Client: The target is an ABM domain-containing protein from Ceratobasidiaceae, possibly just one domain of it.

Target sequence: MSNRYIVYITLTPKSSELLEDVRQVMLNTREMFLGLQGSISHDVGVTDGKVHVIETYESAADAERFEKIPEHDEMIQKLLPIVTPDIAVVKLSTVGASR

Starting nanobody, numbered sequentially along the chain: QVQLVESGGGLVQPGGSLRLSCVASGFGDDWLFMNWFRQAPGKEREFVAGVYRRGGIPYYADSVKGRFTVSRDDAKNTVYLQMNSLKPEDTGVYYCKRQDENGGRSLWGQGTQVTVSS

Modelled complex:
């Protein structure tokens, strides 16, 4: 059982009025994400006026593959007009399998 | 060792142009965004423009749209800021900032002074 690979993204809307728009971009991306080889889960939450996204993959290579497809670039183009430019991204491998 | 070095600042008259460079050394392919910020005396740093690594997608603050252009040369590990139609309010120290993928770590350059004055 290999460790899983997590990409955690924090998105700050340019204004409070854009929070729902940012959340919807990420929710609209979920079906495409879950159809990818090696995707495990795509979780979207909101707290403190920010949208948090947790992408879980079978491996780092799966995450790298997602970053290179045109659909990923399309998602980024939809986000850039509505979020602040300092998009926080944390990448990590899990320690030991929980399930 | 990873470094960011800005250059190309200077004194220019209103309406003039400058091209800033941000050269990265010691970097791999793990960066995600390269951003330009500026800071006027007594003010906080403010976002100016940036570029997303994949596809080279640029994005701009409203105050510079149509006047500034971000571009990059991946072979030289360099991001450029072409500044046209400069105004006195564009005066400040311009910094490049790298947003990389590991731990959300941010790296700043030392900055280059831009002065727009008659």
């Amino acid at each position: 059982m290999s460790n899983r690979y997590i990409v955690y993204i924090t998105l700050t809307p340019k204004s409070s009025e854009l929070l729902e728009d940012v959340r919807q971009v990420m929710l609209n991306t979920r079906e495409m994400f879950l159809g990818l080889q090696g995707s495990i889960s795509h979780d979207v939450g909101v707290t403190d006026g920010k949208v948090h996204v947790i992408e879980t993959y079978e491996s780092a290579a799966d995450a790298e593959r997602f970053e290179k497809i045109p659909e990923h670039d399309e998602m980024i183009q939809k986000l850039l007009p509505i979020v602040t430019p300092d998009i926080a991204v944390v990448k990590l491998s899990t320690v030991g399998a929980s399930r | 060792q990873v470094q960011l070095v800005e250059s190309g600042g200077g004194l220019v008259q209103p309406g003039g142009s400058l091209r800033l460079s941000c050269v990265a050394s010691g970097f791999g392919d793990d960066w995600l965004f390269m951003n330009w910020f500026r800071q006027a005396p007594g003010k906080e740093r403010e976002f100016v423009a940036g570029v997303y690594r994949r596809g080279g997608i640029p994005y701009y603050a409203d105050s510079v749209k149509g006047r500034f252009t971000v571009s990059r040369d991946d072979a030289k590990n360099t991001v450029y800021l072409q500044m046209n139609s400069l105004k006195p309010e564009d005066t400040g120290v311009y910094y490049c900032k790298r947003q990389d993928e590991n731990g959300g770590r941010s790296l700043w350059g030392q900055g280059t002074q831009v002065t727009v004055s008659s």

Consultant: The structures and binding effects here are all model predictions, so experiments might show something different.

Client: The first trial is R54Q, in the binder's CDR2. How does it fare?

Consultant: It is predicted to destabilize the complex. The swap replaces a long, positively charged side chain with a shorter, neutral one. Neither version settles into a reliable position on the target, so no contact explains the loss. The starting design remains the running best.

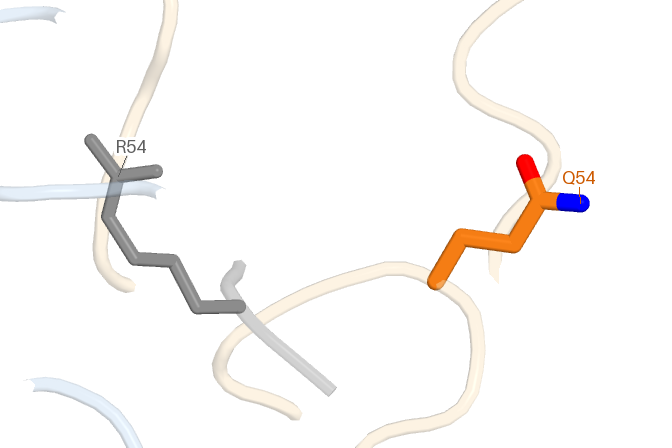
R54Q, with the old binder overlaid on the new pose and no target residue near enough to draw; close-ups show the old side chain in gray, the new one in orange and target residues in blue. In every panel, a dashed line is a polar contact in that particular model; the discussion ignores those that don't recur across predictions.

Client: What about R105P, in CDR3?

Consultant: Predicted stability is essentially unchanged. Proline removes a charge and restricts the backbone, but the binder's placement is uncertain with either residue. Arg105 stays.

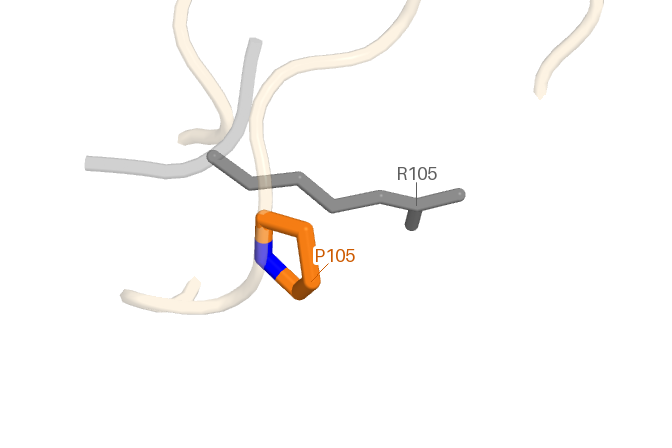
R105P, with no target residue close enough to appear.

Client: And R54K?

Consultant: That swap is predicted to destabilize the complex. Lysine keeps the positive charge, which suggests that charge alone cannot replace arginine here. With no dependable pose for either version, I can't tie this to a target residue.

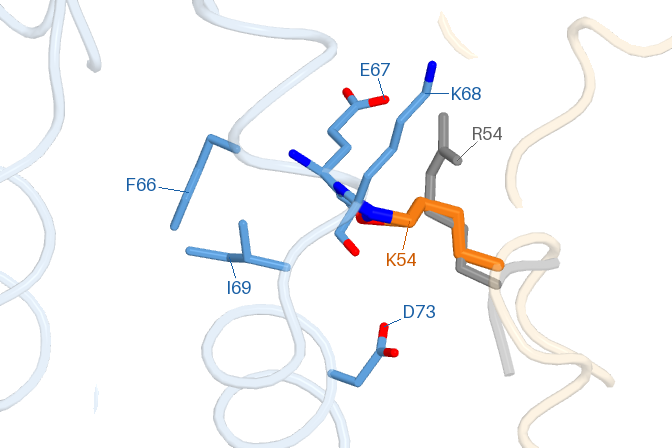
R54K alongside the target's Phe66, Glu67, Lys68, Ile69 and Asp73.

Client: What does F33Y do in CDR1?

Consultant: The prediction is a less stable complex. Tyrosine adds a hydroxyl to the ring, which can be costly if buried without a partner. That is only a possibility, since the binding arrangement is unresolved before and after. The binder keeps Phe33.

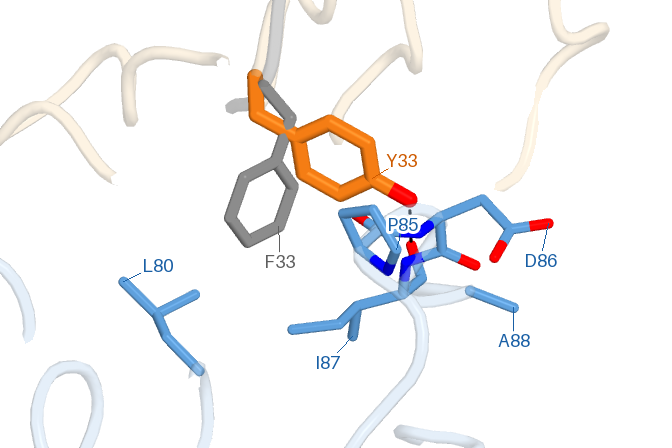
F33Y with target residues Leu80, Pro85, Asp86, Ile87 and Ala88.

Client: How about G103L, in CDR3?

Consultant: It is predicted to stabilize the complex, and becomes the running best. The binder now takes up a credible pose, although Leu103 itself makes no consistent contact with the target. Glycine is very flexible, so leucine may help indirectly by limiting the shapes the loop can adopt.

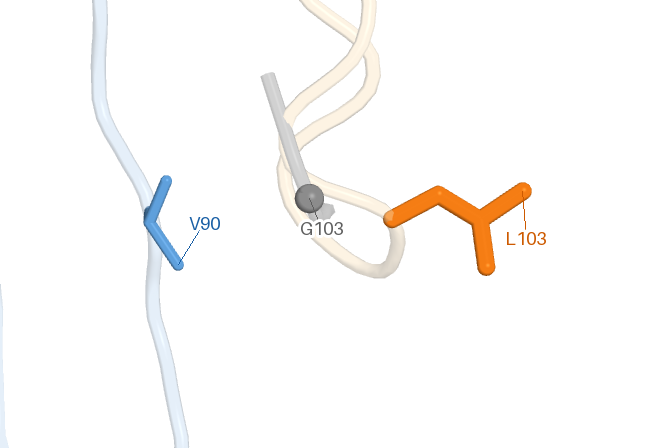
G103L and the target's Val90.

Client: With Leu103 in place, what happens with Q99V in the same loop?

Consultant: A large destabilization is predicted. The binder's Gln99 hydrogen-bonds to the backbone of Val89, in a target strand. Valine's short, nonpolar side chain cannot make such a bond, and the pose becomes unreliable. I infer that Gln99 helps hold CDR3 against the strand, and it stays.

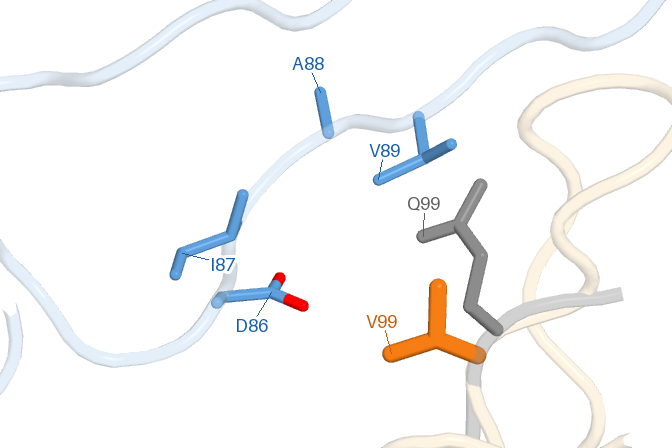
Q99V beside Asp86, Ile87, Ala88 and Val89 of the target.

Client: What is the outcome for E101Y, also in CDR3?

Consultant: This swap is predicted to stabilize the complex. The binder's Glu101 lies against the target's Lys91 and forms a salt bridge with it, but also sits near the like charge of target Glu67. Tyr101 gives up the salt bridge, escapes that repulsion and rests against both Val89 and Lys91. Elsewhere, the binder's Phe37 and Lys97 gain contact with target Asp86.

A broad ring plausibly suits the nonpolar surface formed by a valine and the carbon chain of a lysine. Tyr101 joins Leu103 in the running best.

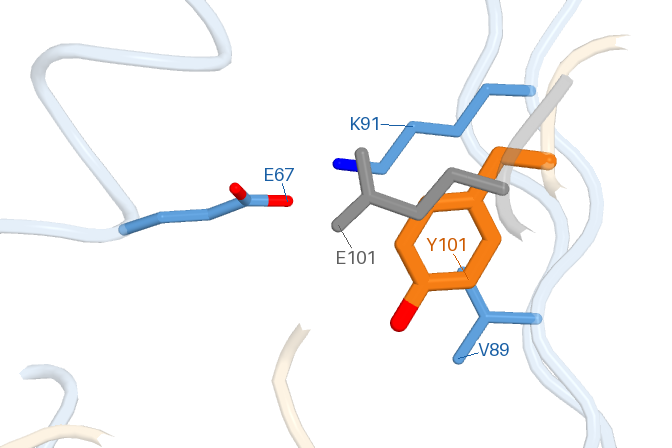
E101Y among the target's Glu67, Val89 and Lys91.

Client: And D30Q, in CDR1?

Consultant: It makes no appreciable difference to predicted stability. The binder's Asp30 only grazes target Lys91, and Gln30 has no lasting contact. The opposite charges apparently contribute little at such a glancing approach. Asp30 is retained.

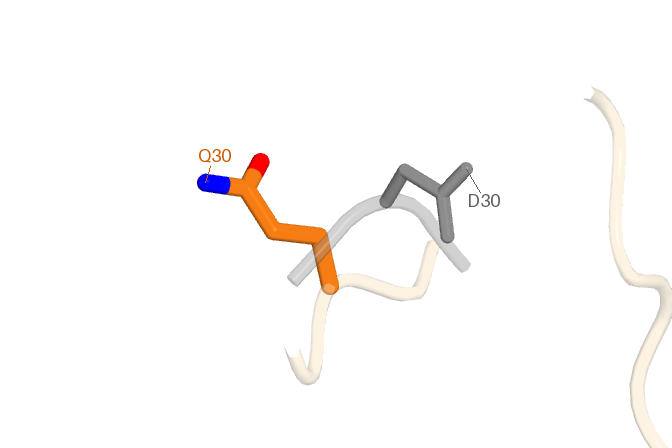
D30Q, with no target residue within drawing range.

Client: What does Q99V do now that Tyr101 is present?

Consultant: Again it is predicted to destabilize the complex severely. In the running best, Gln99 sits against target Ala88 and hydrogen-bonds to the Val89 backbone. Val99 merely brushes Ile87 and Val89, and the binder's Leu32 loses its contact with target Glu67. Both trials suggest that this position needs glutamine's reach and polar tip.

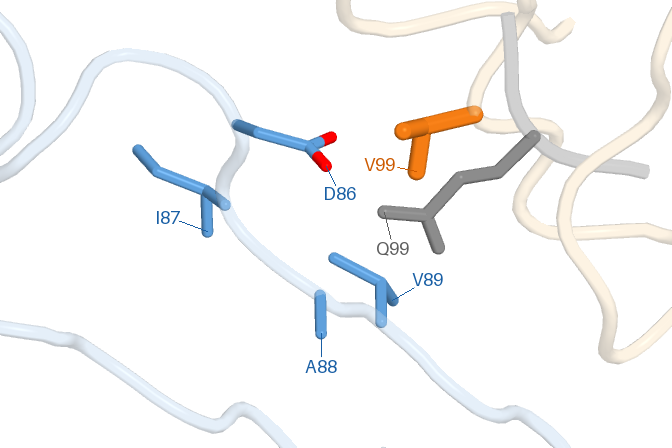
Q99V with the target stretch Asp86, Ile87, Ala88 and Val89.

Client: How does Y59N, in CDR2, turn out?

Consultant: It is predicted to destabilize the complex. The binder's Tyr59 covers the target's Leu80, in a helix, and Pro85, in a loop. The smaller, polar asparagine hardly reaches either. Binder Phe33 picks up a contact with Leu80, but that does not seem to replace the ring's coverage of this nonpolar patch. Tyr59 stays.

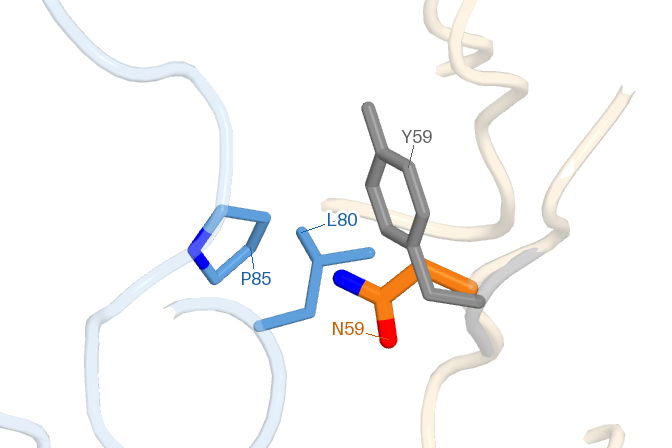
Y59N next to Leu80 and Pro85 of the target.

Client: What about G28S, in CDR1?

Consultant: The complex is predicted to be more stable. Neither glycine nor serine touches the target consistently, so contacts don't explain the gain; serine might favor a useful loop shape. The running best now carries Ser28, Tyr101 and Leu103.

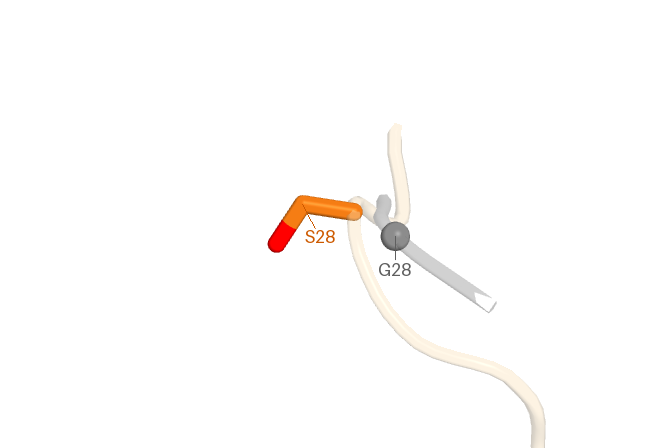
G28S, with no target residue near enough to be shown.

Client: What comes of Y59L?

Consultant: It is predicted to destabilize the complex greatly. Tyr59's contacts with target Leu80 and Pro85 give way to a binder with no well-defined placement. Leucine is hydrophobic, yet fares worse than asparagine did in its own trial, so nonpolar character alone seems insufficient. The flat shape of the ring may matter, as aromatic rings often stack well on proline.

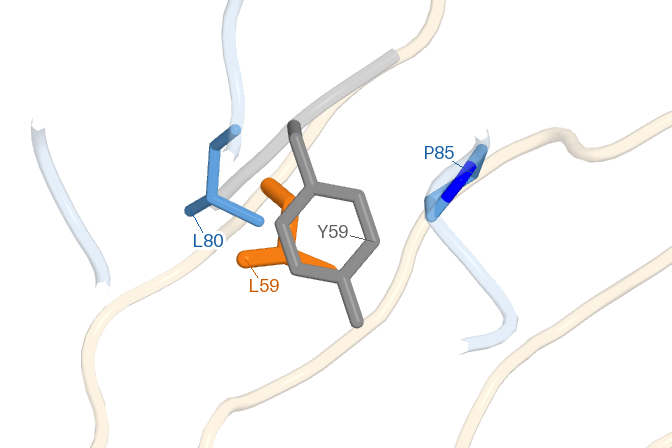
Y59L with the target's Leu80 and Pro85.

Client: And L32R, in CDR1?

Consultant: Strong destabilization is predicted. The binder's Leu32 rests against Glu67 in a target helix. Arginine could in principle pair with that acid, but the model no longer finds a trustworthy pose. Perhaps it is too long for the space, or is repelled by the target's nearby Lys91. Leu32 remains.

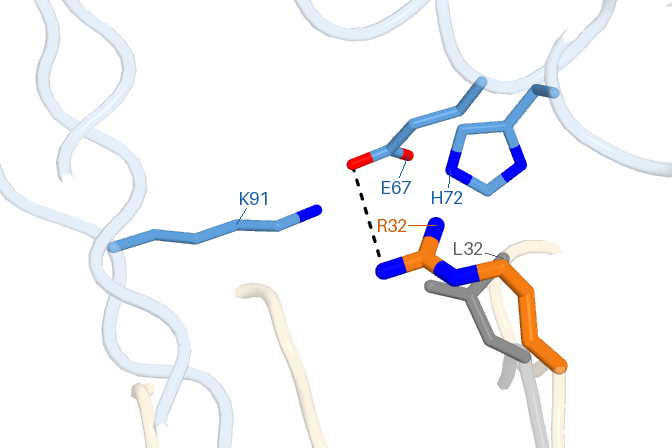
L32R near target residues Glu67, His72 and Lys91.

Client: What does Y52L do in CDR2?

Consultant: That swap is predicted to destabilize the complex by a wide margin. The binder's Tyr52 does two jobs on a target helix: it hydrogen-bonds to His72 and Asp73, and lies against Asp73 and Ile76. Leucine offers neither a hydroxyl nor a ring, and the pose becomes uncertain. Losing both kinds of interaction is the likely cost.

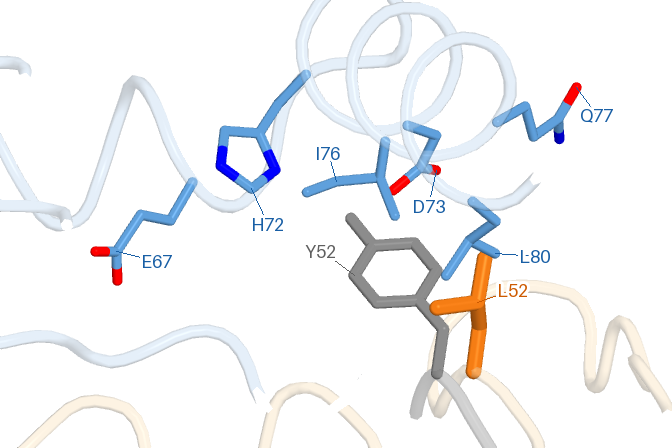
Y52L with the target's Glu67, His72, Asp73, Ile76, Gln77 and Leu80.

Client: How about Y52R?

Consultant: It too is predicted to leave the complex far less stable. Arginine can donate hydrogen bonds and would complement the charge of target Asp73, yet no reliable pose emerges. My inference is that the site needs a polar group held at a particular distance, as tyrosine's rigid ring holds its hydroxyl while meeting Ile76.

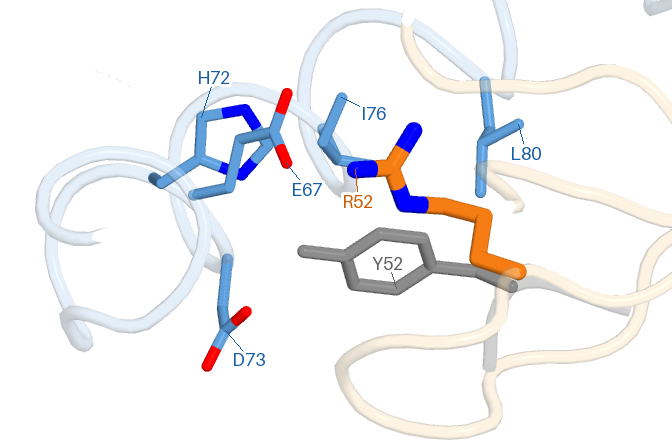
Y52R, with the variant overlaid on the earlier design's pose, beside target Glu67, His72, Asp73, Ile76 and Leu80.

Client: Turning to CDR3, what about Y101V?

Consultant: It is predicted to destabilize the complex substantially. Like Tyr101, Val101 contacts the target's Val89 and Lys91 and makes a backbone-to-backbone hydrogen bond with Lys91, so the contact pattern doesn't account for the drop. The larger ring may cover those residues more fully. Valine is also uncharged, which suggests that E101Y does more than relieve repulsion from target Glu67. Tyr101 stays.

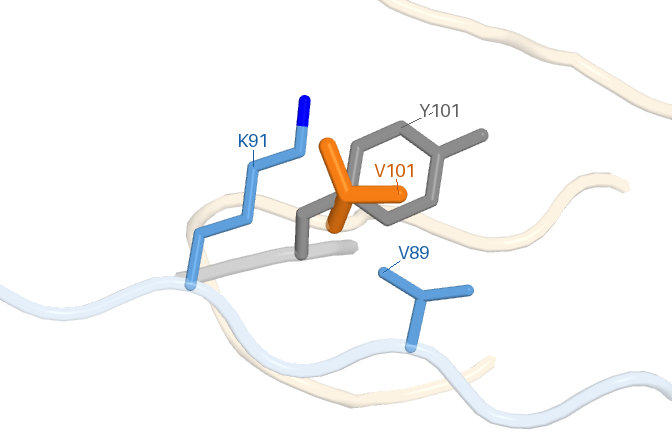
Y101V against Val89 and Lys91 of the target.

Client: And Y52V, in CDR2?

Consultant: The prediction is a much less stable complex. Val52 makes only faint contact with target Ile76 and Leu80, and the hydrogen bonds to His72 and Asp73 disappear. The binder's Phe33 also loses its contact with Ile76. Together with the leucine and arginine results, this points to a need for tyrosine's combination of ring and hydroxyl.

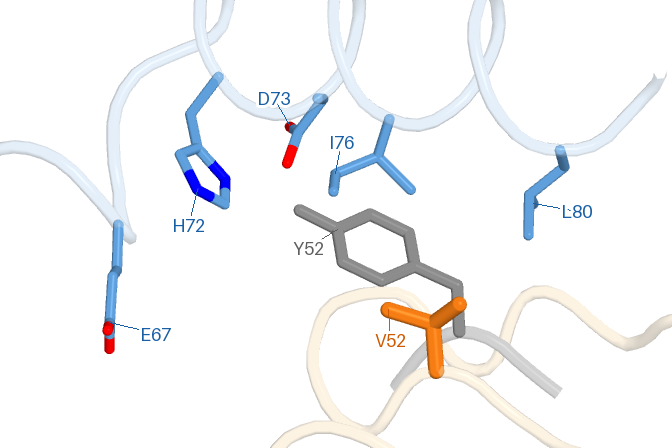
Y52V with target residues Glu67, His72, Asp73, Ile76 and Leu80.

Client: What happens with Y59R?

Consultant: It is predicted to destabilize the complex heavily. Arg59 keeps tyrosine's contacts with target Leu80 and Pro85 and adds hydrogen bonds to the backbones of Leu80 and Val83. The binder's Asn35 also gains one to the Pro85 backbone.

Those contacts alone would not suggest a loss. Possibly the new bonds fail to repay the cost of taking a charged, flexible side chain out of water. All three replacements are consistent with this patch preferring an aromatic ring, and Tyr59 stays.

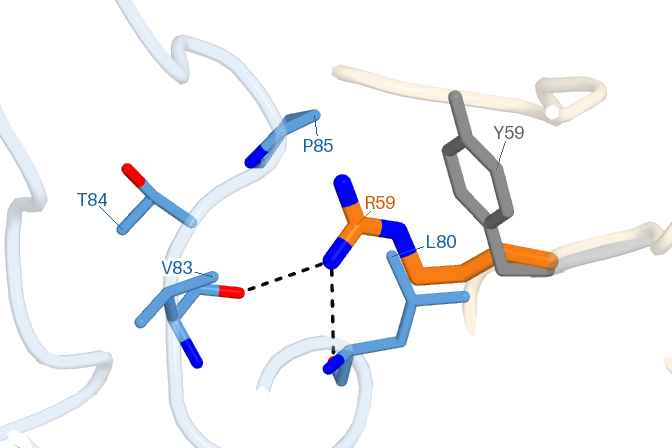
Y59R beside the target's Leu80, Val83, Thr84 and Pro85.

Client: How does R54K fare on the current running best?

Consultant: As on the starting design, it is predicted to destabilize the complex. Here the binder's Arg54 contacts target Lys68 and Asp73, hydrogen-bonds to the Lys68 backbone and forms a salt bridge with Asp73. Lys54 keeps only the contact with Lys68, while binder Ile57 gains one with target Leu80.

Arginine's broad guanidinium group can engage two partners at once, which lysine's single amine does less readily. That would also fit the earlier loss with glutamine, which is shorter and uncharged. Arg54 stays.

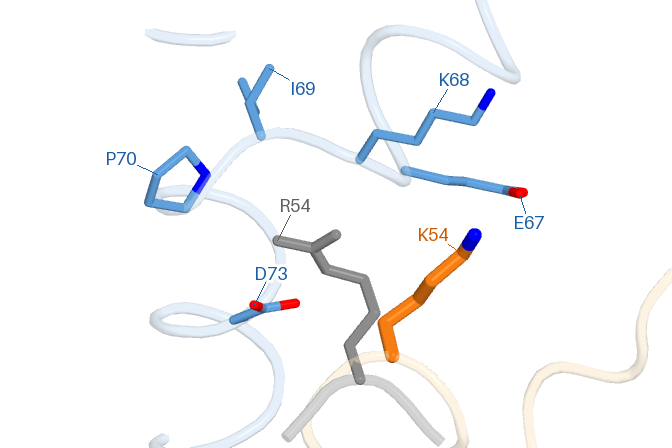
R54K among the target's Glu67, Lys68, Ile69, Pro70 and Asp73.

Client: Which design is best overall?

Consultant: The one carrying G28S, E101Y and G103L. It is predicted to form a far more stable complex than the starting nanobody, though confidence in its modelled interface is only moderate.

Final sequence: QVQLVESGGGLVQPGGSLRLSCVASGFSDDWLFMNWFRQAPGKEREFVAGVYRRGGIPYYADSVKGRFTVSRDDAKNTVYLQMNSLKPEDTGVYYCKRQDYNLGRSLWGQGTQVTVSS

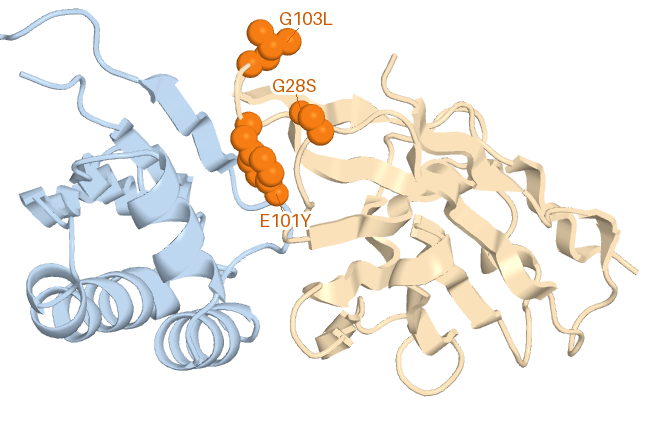
The whole final complex, with the target in pale blue, the binder in pale orange and the side chains that differ from the start as orange spheres.

Client: So what does this target want from a binder?

Consultant: The predictions favor a binder that spans the target's helical surface and the neighboring strand. On the helical side, they favor binder Tyr52, with its ring on Ile76 and hydrogen bonds to His72 and Asp73, and binder Arg54, linking Asp73 to the Lys68 backbone. Binder Tyr59 supplies a ring over Leu80 and Pro85, and Leu32 a nonpolar side chain against Glu67.

Along the strand, they favor the long, polar Gln99 against target Ala88 and the aromatic Tyr101 over Val89 and Lys91, with a backbone hydrogen bond to Lys91. Away from steady contact, serine at binder position 28 and leucine at 103 are preferred to glycine, perhaps through loop shape.

Binder Phe33 also meets target Ile76 and Ile87, and is preferred to tyrosine in the starting design. Other modelled contacts go untested: binder Phe37 and Lys97 with Asp86, the latter as a salt bridge, Phe47 with Pro85, and Ile57 with Gln77.

The predictions argue against replacing the tyrosines at binder positions 52, 59 and 101 with the nonaromatic residues tried, shortening Gln99 to valine, or exchanging Arg54 for lysine or glutamine. They also disfavor arginine at 32, 52 or 59, even where a nearby acid or an extra hydrogen bond makes it look attractive.